Single-residue changes in an antibody Fv designed against a DUF5519 family protein

The target was a DUF5519 family protein from Gammaproteobacteria: MAKLRKKLITELEKISGVDIHLWRPDRDFMVIDYKGKEIAHFHGNNEIDIRLSPEFVKKEGLVQAPNRIGHLNRKNGGTWLVCRFTRESHLAEVKRLVNVAIELR

The starting binder comprised heavy and light variable domains: VH: EVQLVESGGGLVQPGGSLRLSCAASGYLSLFQRSHWVRQAPGKGLEWIGGITPQYGDTIFSPKFKGRFTISADTSKNTAYLQMNSLRAEDTAVYYCARAYKYGSMAYWGQGTLVTVSS VL: DIQMTQSPSSLSASVGDRVTITCRASSSISDDDLHWYQQKPGKAPKLLIYSASSLASGVPSRFSGSRSGTDFTLTISSLQPEDFATYYCQQYSGLPTFGQGTKVEIK

In silico complex, binder last:
């Protein structure tokens, strides 16, 4: 439901330097920037892709999205997690990971 | 508090099938792998395979690929081990475990016993 | 397919003894990828050490991990009665594999 995404956007917009906007080529593709650099984006109502580092991903025992599901590794580096959030309890991890993405900028 | 509970073990005849469940409660990342590990009586730990709940992607020990499959239902916080064509040597306690820092397995269930006997 | 070979397979020791268990990888692996577990009879394994030398939460300081070349070592500096258990190493550089275990018996 759009309710979880709206709640998440409201919370993330409180972070100084964060900007959330629609990307022109895809109407349901919202981008999250920190100080002018993309750190995450939404795909529809219940998916956020978060840009992290290979070092952090390994340290925390996380698995990046396989190529068939999400992003190919981008030229500018970074490791993307494709995060589906379907319950309120999922939002805490999403917020934590977005803050890590900010710190890794 | 993180808890993992396996279920679905029991007595099964050779050639039979069995589906084990691993129900998780508490806070666990869907990006961390859920693993199945077994231990035959008096023997060591043997890794079977794993799944990343967020993506549904699986990895398997070559020994078990083909006979066993792994799936997850994120709406129920549950991973599954489907075992087919069971043999006496598959008799073991089956554990589920969840990955932690550097892929270490910090969270374990208490195990469920599978006995394959004619 | 990285194999982990533990030695010894079993040992008996007295309370207060220093105990050393070795785990050798069949090929070079990073410290990050080597983990140690303790398993008591009838219980699930418990993570002791991750990344070769980092103590897991709640693990007593008498446990330590180190490395020399291809050999990883678990040390118990002063064996206690509750340390009667089987110990396993596990690598995760490739697909996870466990060592065969080392059973520690208290005299």

The site included the target's K58 to P66 stretch, running from a helix into a loop, the L81 to R84 strand, and helical residues from S89 to L97. The three heavy-chain CDR loops made most of the contacts, and light D33 formed a salt bridge with target K58. Binder residues are labeled heavy or light and numbered sequentially along each chain, not by an antibody convention.

All complexes were computed, so every structure and binding outcome is a prediction rather than a measurement. Each variant was made from and compared with the working design, the best found up to that point.

Variant 1. Heavy R33K changed a CDR-H1 arginine that rested against target V63. The variant was predicted to bind more loosely than the working design. The lysine could not be placed reliably, though its smaller end group may have covered V63 less well.

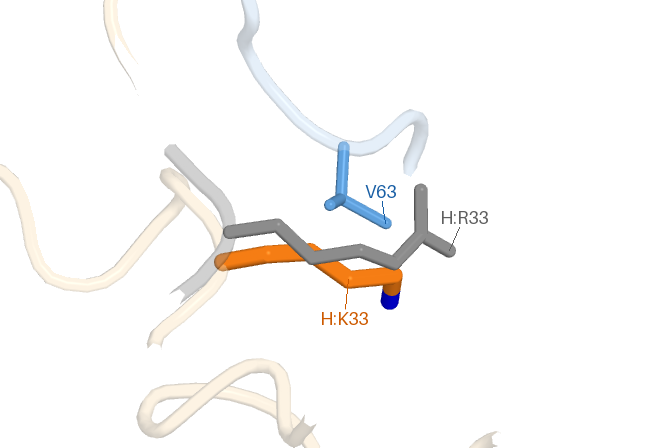
Heavy R33K is shown beside target V63, with the old side chain in gray, the new one in orange and the target residue in blue. Each close-up shows one of several predicted models, with close polar atoms joined by dashes; only those that persist from model to model count as bonds in the text.

Variant 2. Heavy F31W enlarged a CDR-H1 phenylalanine that contacted target L62, L81, V82, C83 and L97 and shared a backbone hydrogen bond with V63. For this variant, predicted binding strength fell. No dependable geometry emerged, but tryptophan was possibly too bulky for this hydrophobic patch.

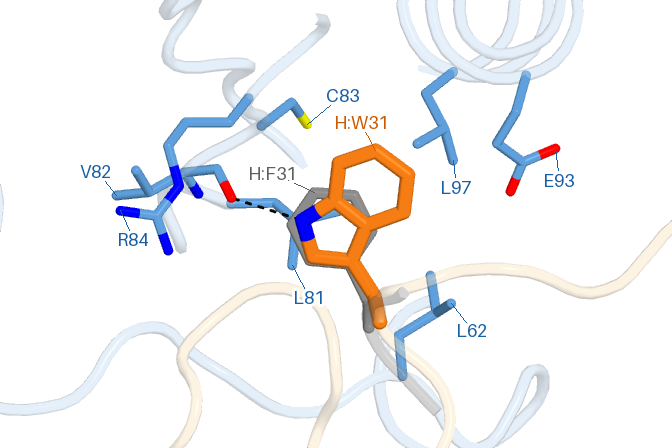
Heavy F31W is shown among target L62, L81, V82, C83 and L97.

Variant 3. Heavy Y102D replaced a CDR-H3 tyrosine that lay against target K58 and K59 and formed backbone hydrogen bonds with both. In the model, the change left the Fv far worse at binding. The aspartate's contacts were uncertain. An acid might seem suited to two lysines, but it probably could not replace a ring lying along their hydrocarbon stems.

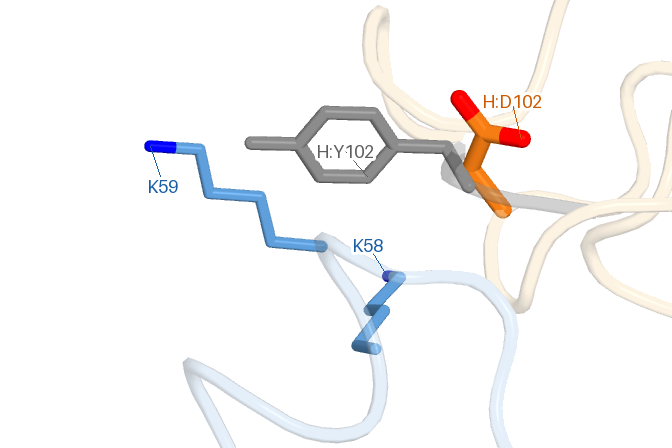
Heavy Y102D is overlaid on the earlier design's pose beside target K58 and K59.

Variant 4. Heavy Y102R put arginine in place of the same tyrosine against target K58 and K59. The prediction flagged it as much looser than the working design. Its placement was unresolved, and repulsion from the lysines was plausible. Since both charges fared badly, however, the likelier shared cause was trading aromatic packing for a charged group.

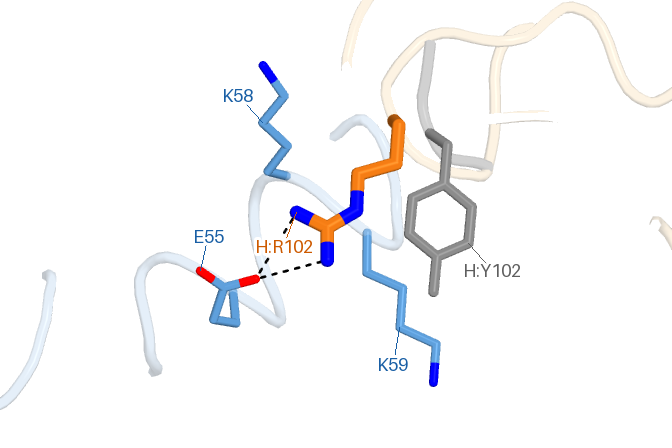
Heavy Y102R is shown with target E55, K58 and K59.

Variant 5. Heavy D57E lengthened a CDR-H2 aspartate that touched target P66 and formed a salt bridge with R68. Computed binding strength stayed about the same, and the change was not kept. Glutamate retained the P66 contact without the salt bridge, while heavy R33 lost contact with target V63. The salt bridge therefore seemed to contribute little.

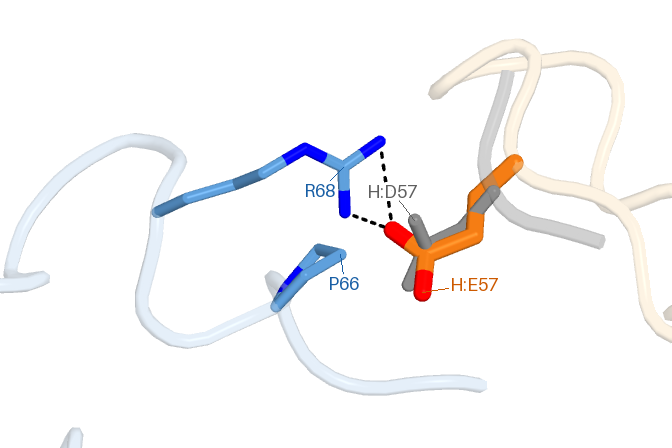
Heavy D57E is shown with target P66 and R68.

Variant 6. Heavy L30V shortened a CDR-H1 leucine that only grazed target H90. The modeled Fv appeared far worse at binding. The valine had no reliable placement, and so faint an original contact did not explain the loss. Branching next to the backbone may have disturbed the loop's shape.

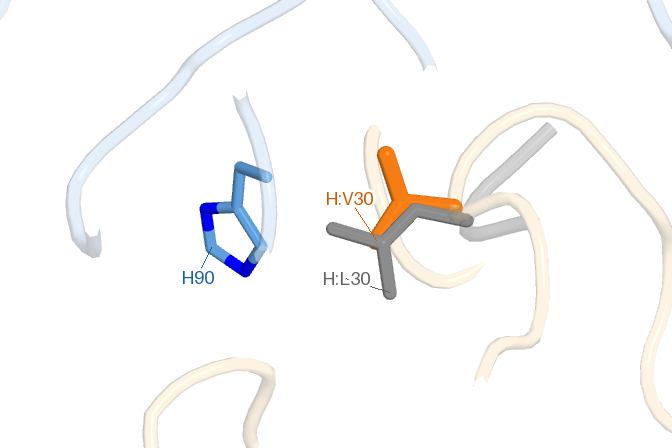
Heavy L30V is overlaid on the earlier design's pose near target H90.

Variant 7. Heavy Y55D replaced a CDR-H2 tyrosine that packed against target Q64, A65, P66, I69 and V82 and hydrogen-bonded to the backbone of V63, A65 and V82. Binding was predicted to be looser than in the working design. The new contacts could not be established, but aspartate was probably too short and polar to span the target's loop and strand.

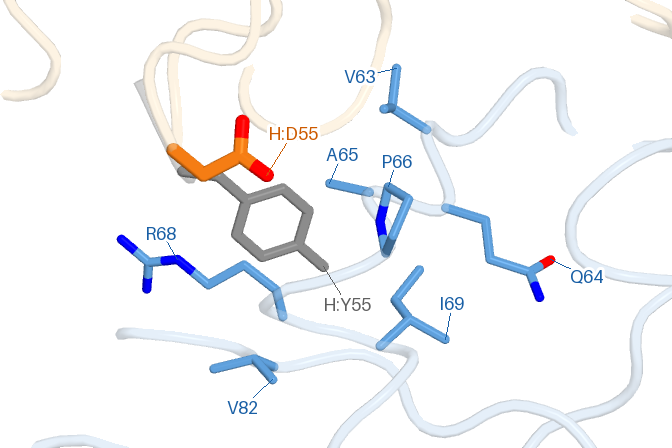
Heavy Y55D is shown with target V63, Q64, A65, P66, I69 and V82.

Variant 8. Heavy D57Y substituted an aromatic ring for the aspartate that met target P66 and R68. Predicted binding strength dropped sharply. The model gave no trustworthy position for the tyrosine. Because glutamate had been tolerated without the salt bridge, ring bulk or the loss of an acidic group seemed a likelier cause than loss of that particular pairing.

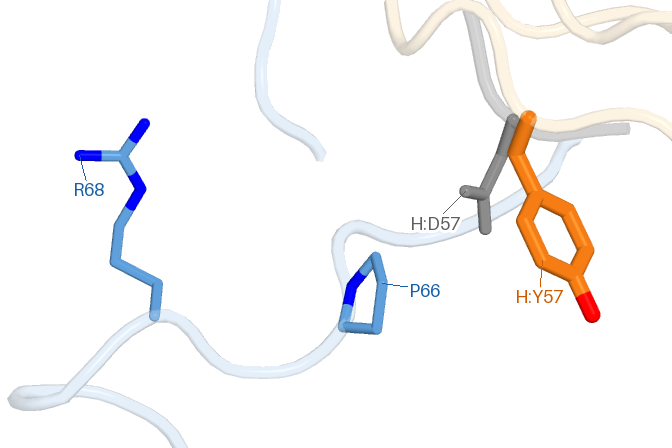
Heavy D57Y is shown beside target P66 and R68.

Variant 9. Heavy F31L placed a smaller, aliphatic residue where phenylalanine contacted target L62, L81, V82, C83 and L97. In the model, the Fv bound better, and this variant became the working design. Leucine kept the backbone hydrogen bond to target V63 and packed against C83 and E93. Heavy L30 settled onto target H90, and framework residue heavy T74 gained hydrogen bonds to target S89 and H90, although heavy Y55 lost its bond to target A65. The smaller side chain may have let the heavy chain sit closer to the helix.

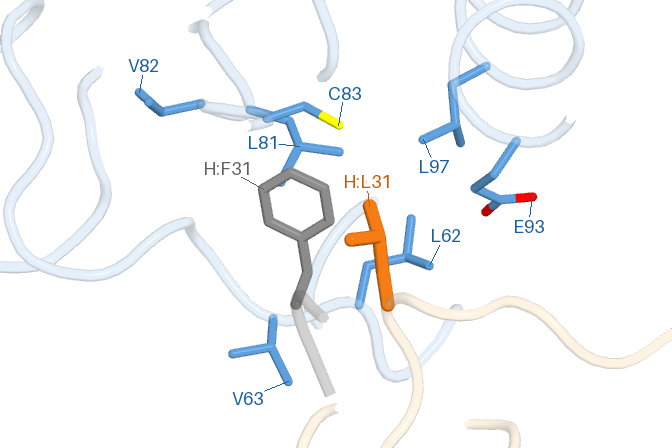
Heavy F31L is shown among target L62, V63, L81, C83, E93 and L97.

Variant 10. Heavy S29D changed a CDR-H1 serine that hydrogen-bonded to target E93. The prediction marked it as looser than the working design, which now carried heavy F31L. Aspartate formed a salt bridge with target R96 but pressed its negative charge close to E93. Heavy Y27 lost its contacts with target R96, and heavy L30 its packing against target H90. Repulsion and these losses apparently outweighed the new pairing.

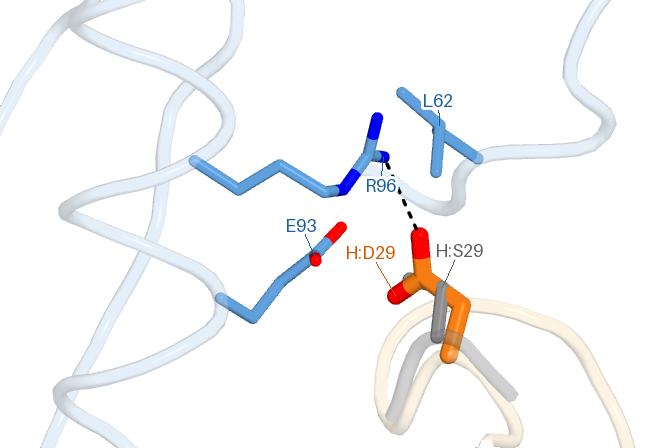
Heavy S29D is shown with target L62, E93 and R96.

Variant 11. Heavy D57F replaced the CDR-H2 aspartate, which by then contacted only target P66. For this variant, expected binding strength shrank greatly. The ring could not be positioned with confidence. With no salt bridge left to lose, the result echoed the tyrosine variant and suggested that the position suited an acid better than an aromatic residue.

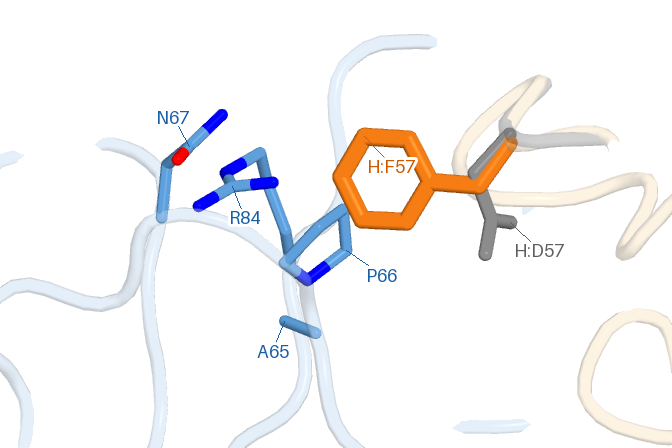
Heavy D57F is overlaid on the earlier design's pose with target A65, P66, N67 and R84.

Variant 12. Heavy Q54M changed a CDR-H2 glutamine that, in the working design, hydrogen-bonded to the backbone of target R84 and touched H90. The modeled Fv appeared better at binding, and the change was carried forward alongside heavy F31L. Methionine packed against target C83, F85 and H90. Heavy L31 gained contacts with target L62 and L97, while heavy Y55 lost its hydrogen bond and packing with target V63. A flexible nonpolar chain probably suited this largely hydrophobic surface well enough to offset the lost hydrogen bonds.

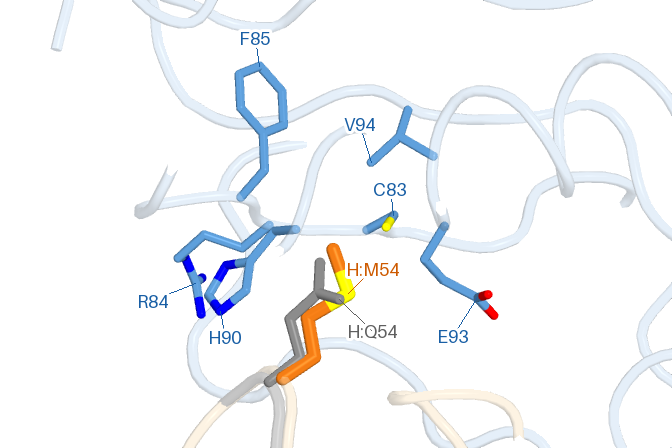
Heavy Q54M is shown with target C83, R84, F85 and H90.

Variant 13. Heavy K101G removed a CDR-H3 side chain that lay against target K59 and formed a salt bridge with E60. The variant was predicted to bind more loosely than the working design. Glycine made a backbone hydrogen bond to target K59, and heavy Y100 gained contact with target E60. However, heavy Y102 lost its backbone bond to target K59, light D33 its salt bridge to target K58, and heavy L31 its contact with target L97. Both the missing charge and a more flexible loop may have contributed.

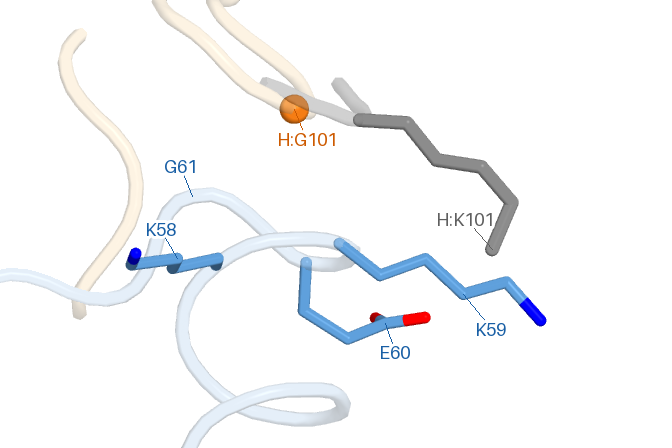
Heavy K101G is shown beside target K58, K59, E60 and G61.

Variant 14. Heavy T52I replaced a CDR-H2 threonine that touched target V63. In the model, the change left the Fv far worse at binding. Isoleucine still met V63, but heavy R33 no longer did. That loss alone hardly explained so large an effect, and extra bulk or the missing hydroxyl may have unsettled neighboring residues.

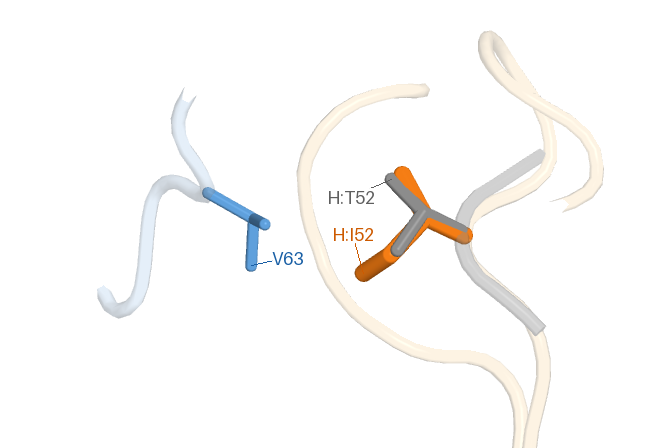
Heavy T52I is shown next to target V63.

Variant 15. Heavy Y102G removed the ring that lay along target K58 and K59. The prediction flagged it as looser than the working design. Glycine scarcely reached either lysine, and the backbone hydrogen bonds disappeared. Heavy K101 lost its salt bridge to target E60, and heavy Y55 and D57 lost contact with target C83 and P66, respectively. The ring thus seemed to anchor CDR-H3, consistent with both charged replacements.

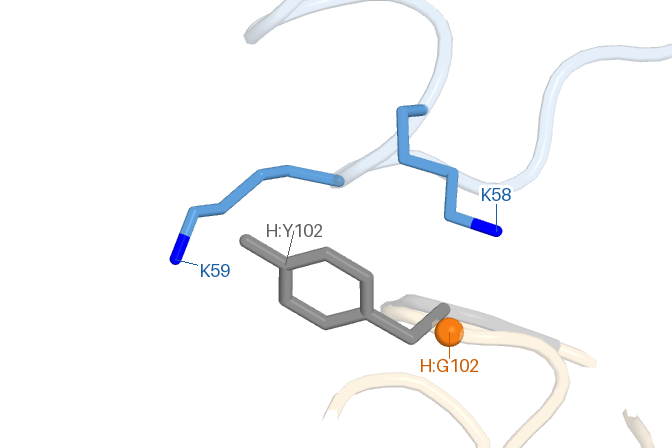
Heavy Y102G is shown with target K58 and K59.

The best design overall was heavy F31L+Q54M, which was predicted to bind far better than the start, with moderate confidence in its modeled interface: VH: EVQLVESGGGLVQPGGSLRLSCAASGYLSLLQRSHWVRQAPGKGLEWIGGITPMYGDTIFSPKFKGRFTISADTSKNTAYLQMNSLRAEDTAVYYCARAYKYGSMAYWGQGTLVTVSS VL: DIQMTQSPSSLSASVGDRVTITCRASSSISDDDLHWYQQKPGKAPKLLIYSASSLASGVPSRFSGSRSGTDFTLTISSLQPEDFATYYCQQYSGLPTFGQGTKVEIK

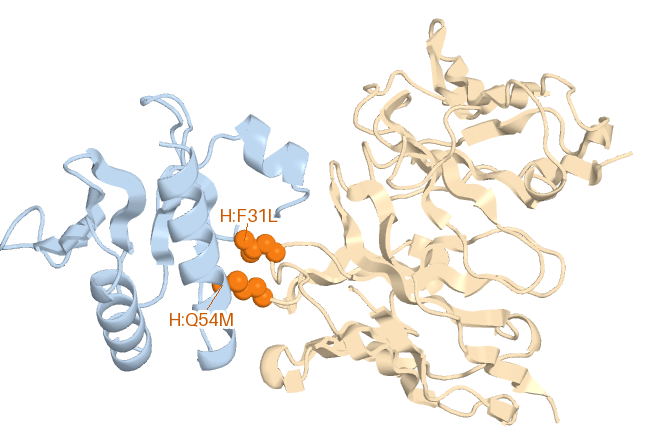
The final complex is shown with the target in pale blue, the binder in pale orange and the side chains of heavy F31L+Q54M as orange spheres.

Against this target, the predictions favored medium-sized, flexible nonpolar side chains on the hydrophobic surface. These were leucine at heavy 31, facing target L62, L81 and L97, and methionine at heavy 54, facing target C83, F85 and H90. They also favored keeping tyrosine at heavy 55 across the target's loop and strand, tyrosine at heavy 102 along target K58 and K59, and lysine at heavy 101 opposite target E60. Heavy 29 did better with neutral serine beside target E93, and heavy 57 accepted either acidic residue.

The predictions disfavored tryptophan at heavy 31, aromatic rings at heavy 57, aspartate at heavy 29 or 55, either charge at heavy 102, and glycine at heavy 101 or 102. They also favored leaving heavy L30, R33 and T52 in place, since even modest substitutions there weakened computed binding despite the limited contacts of those residues.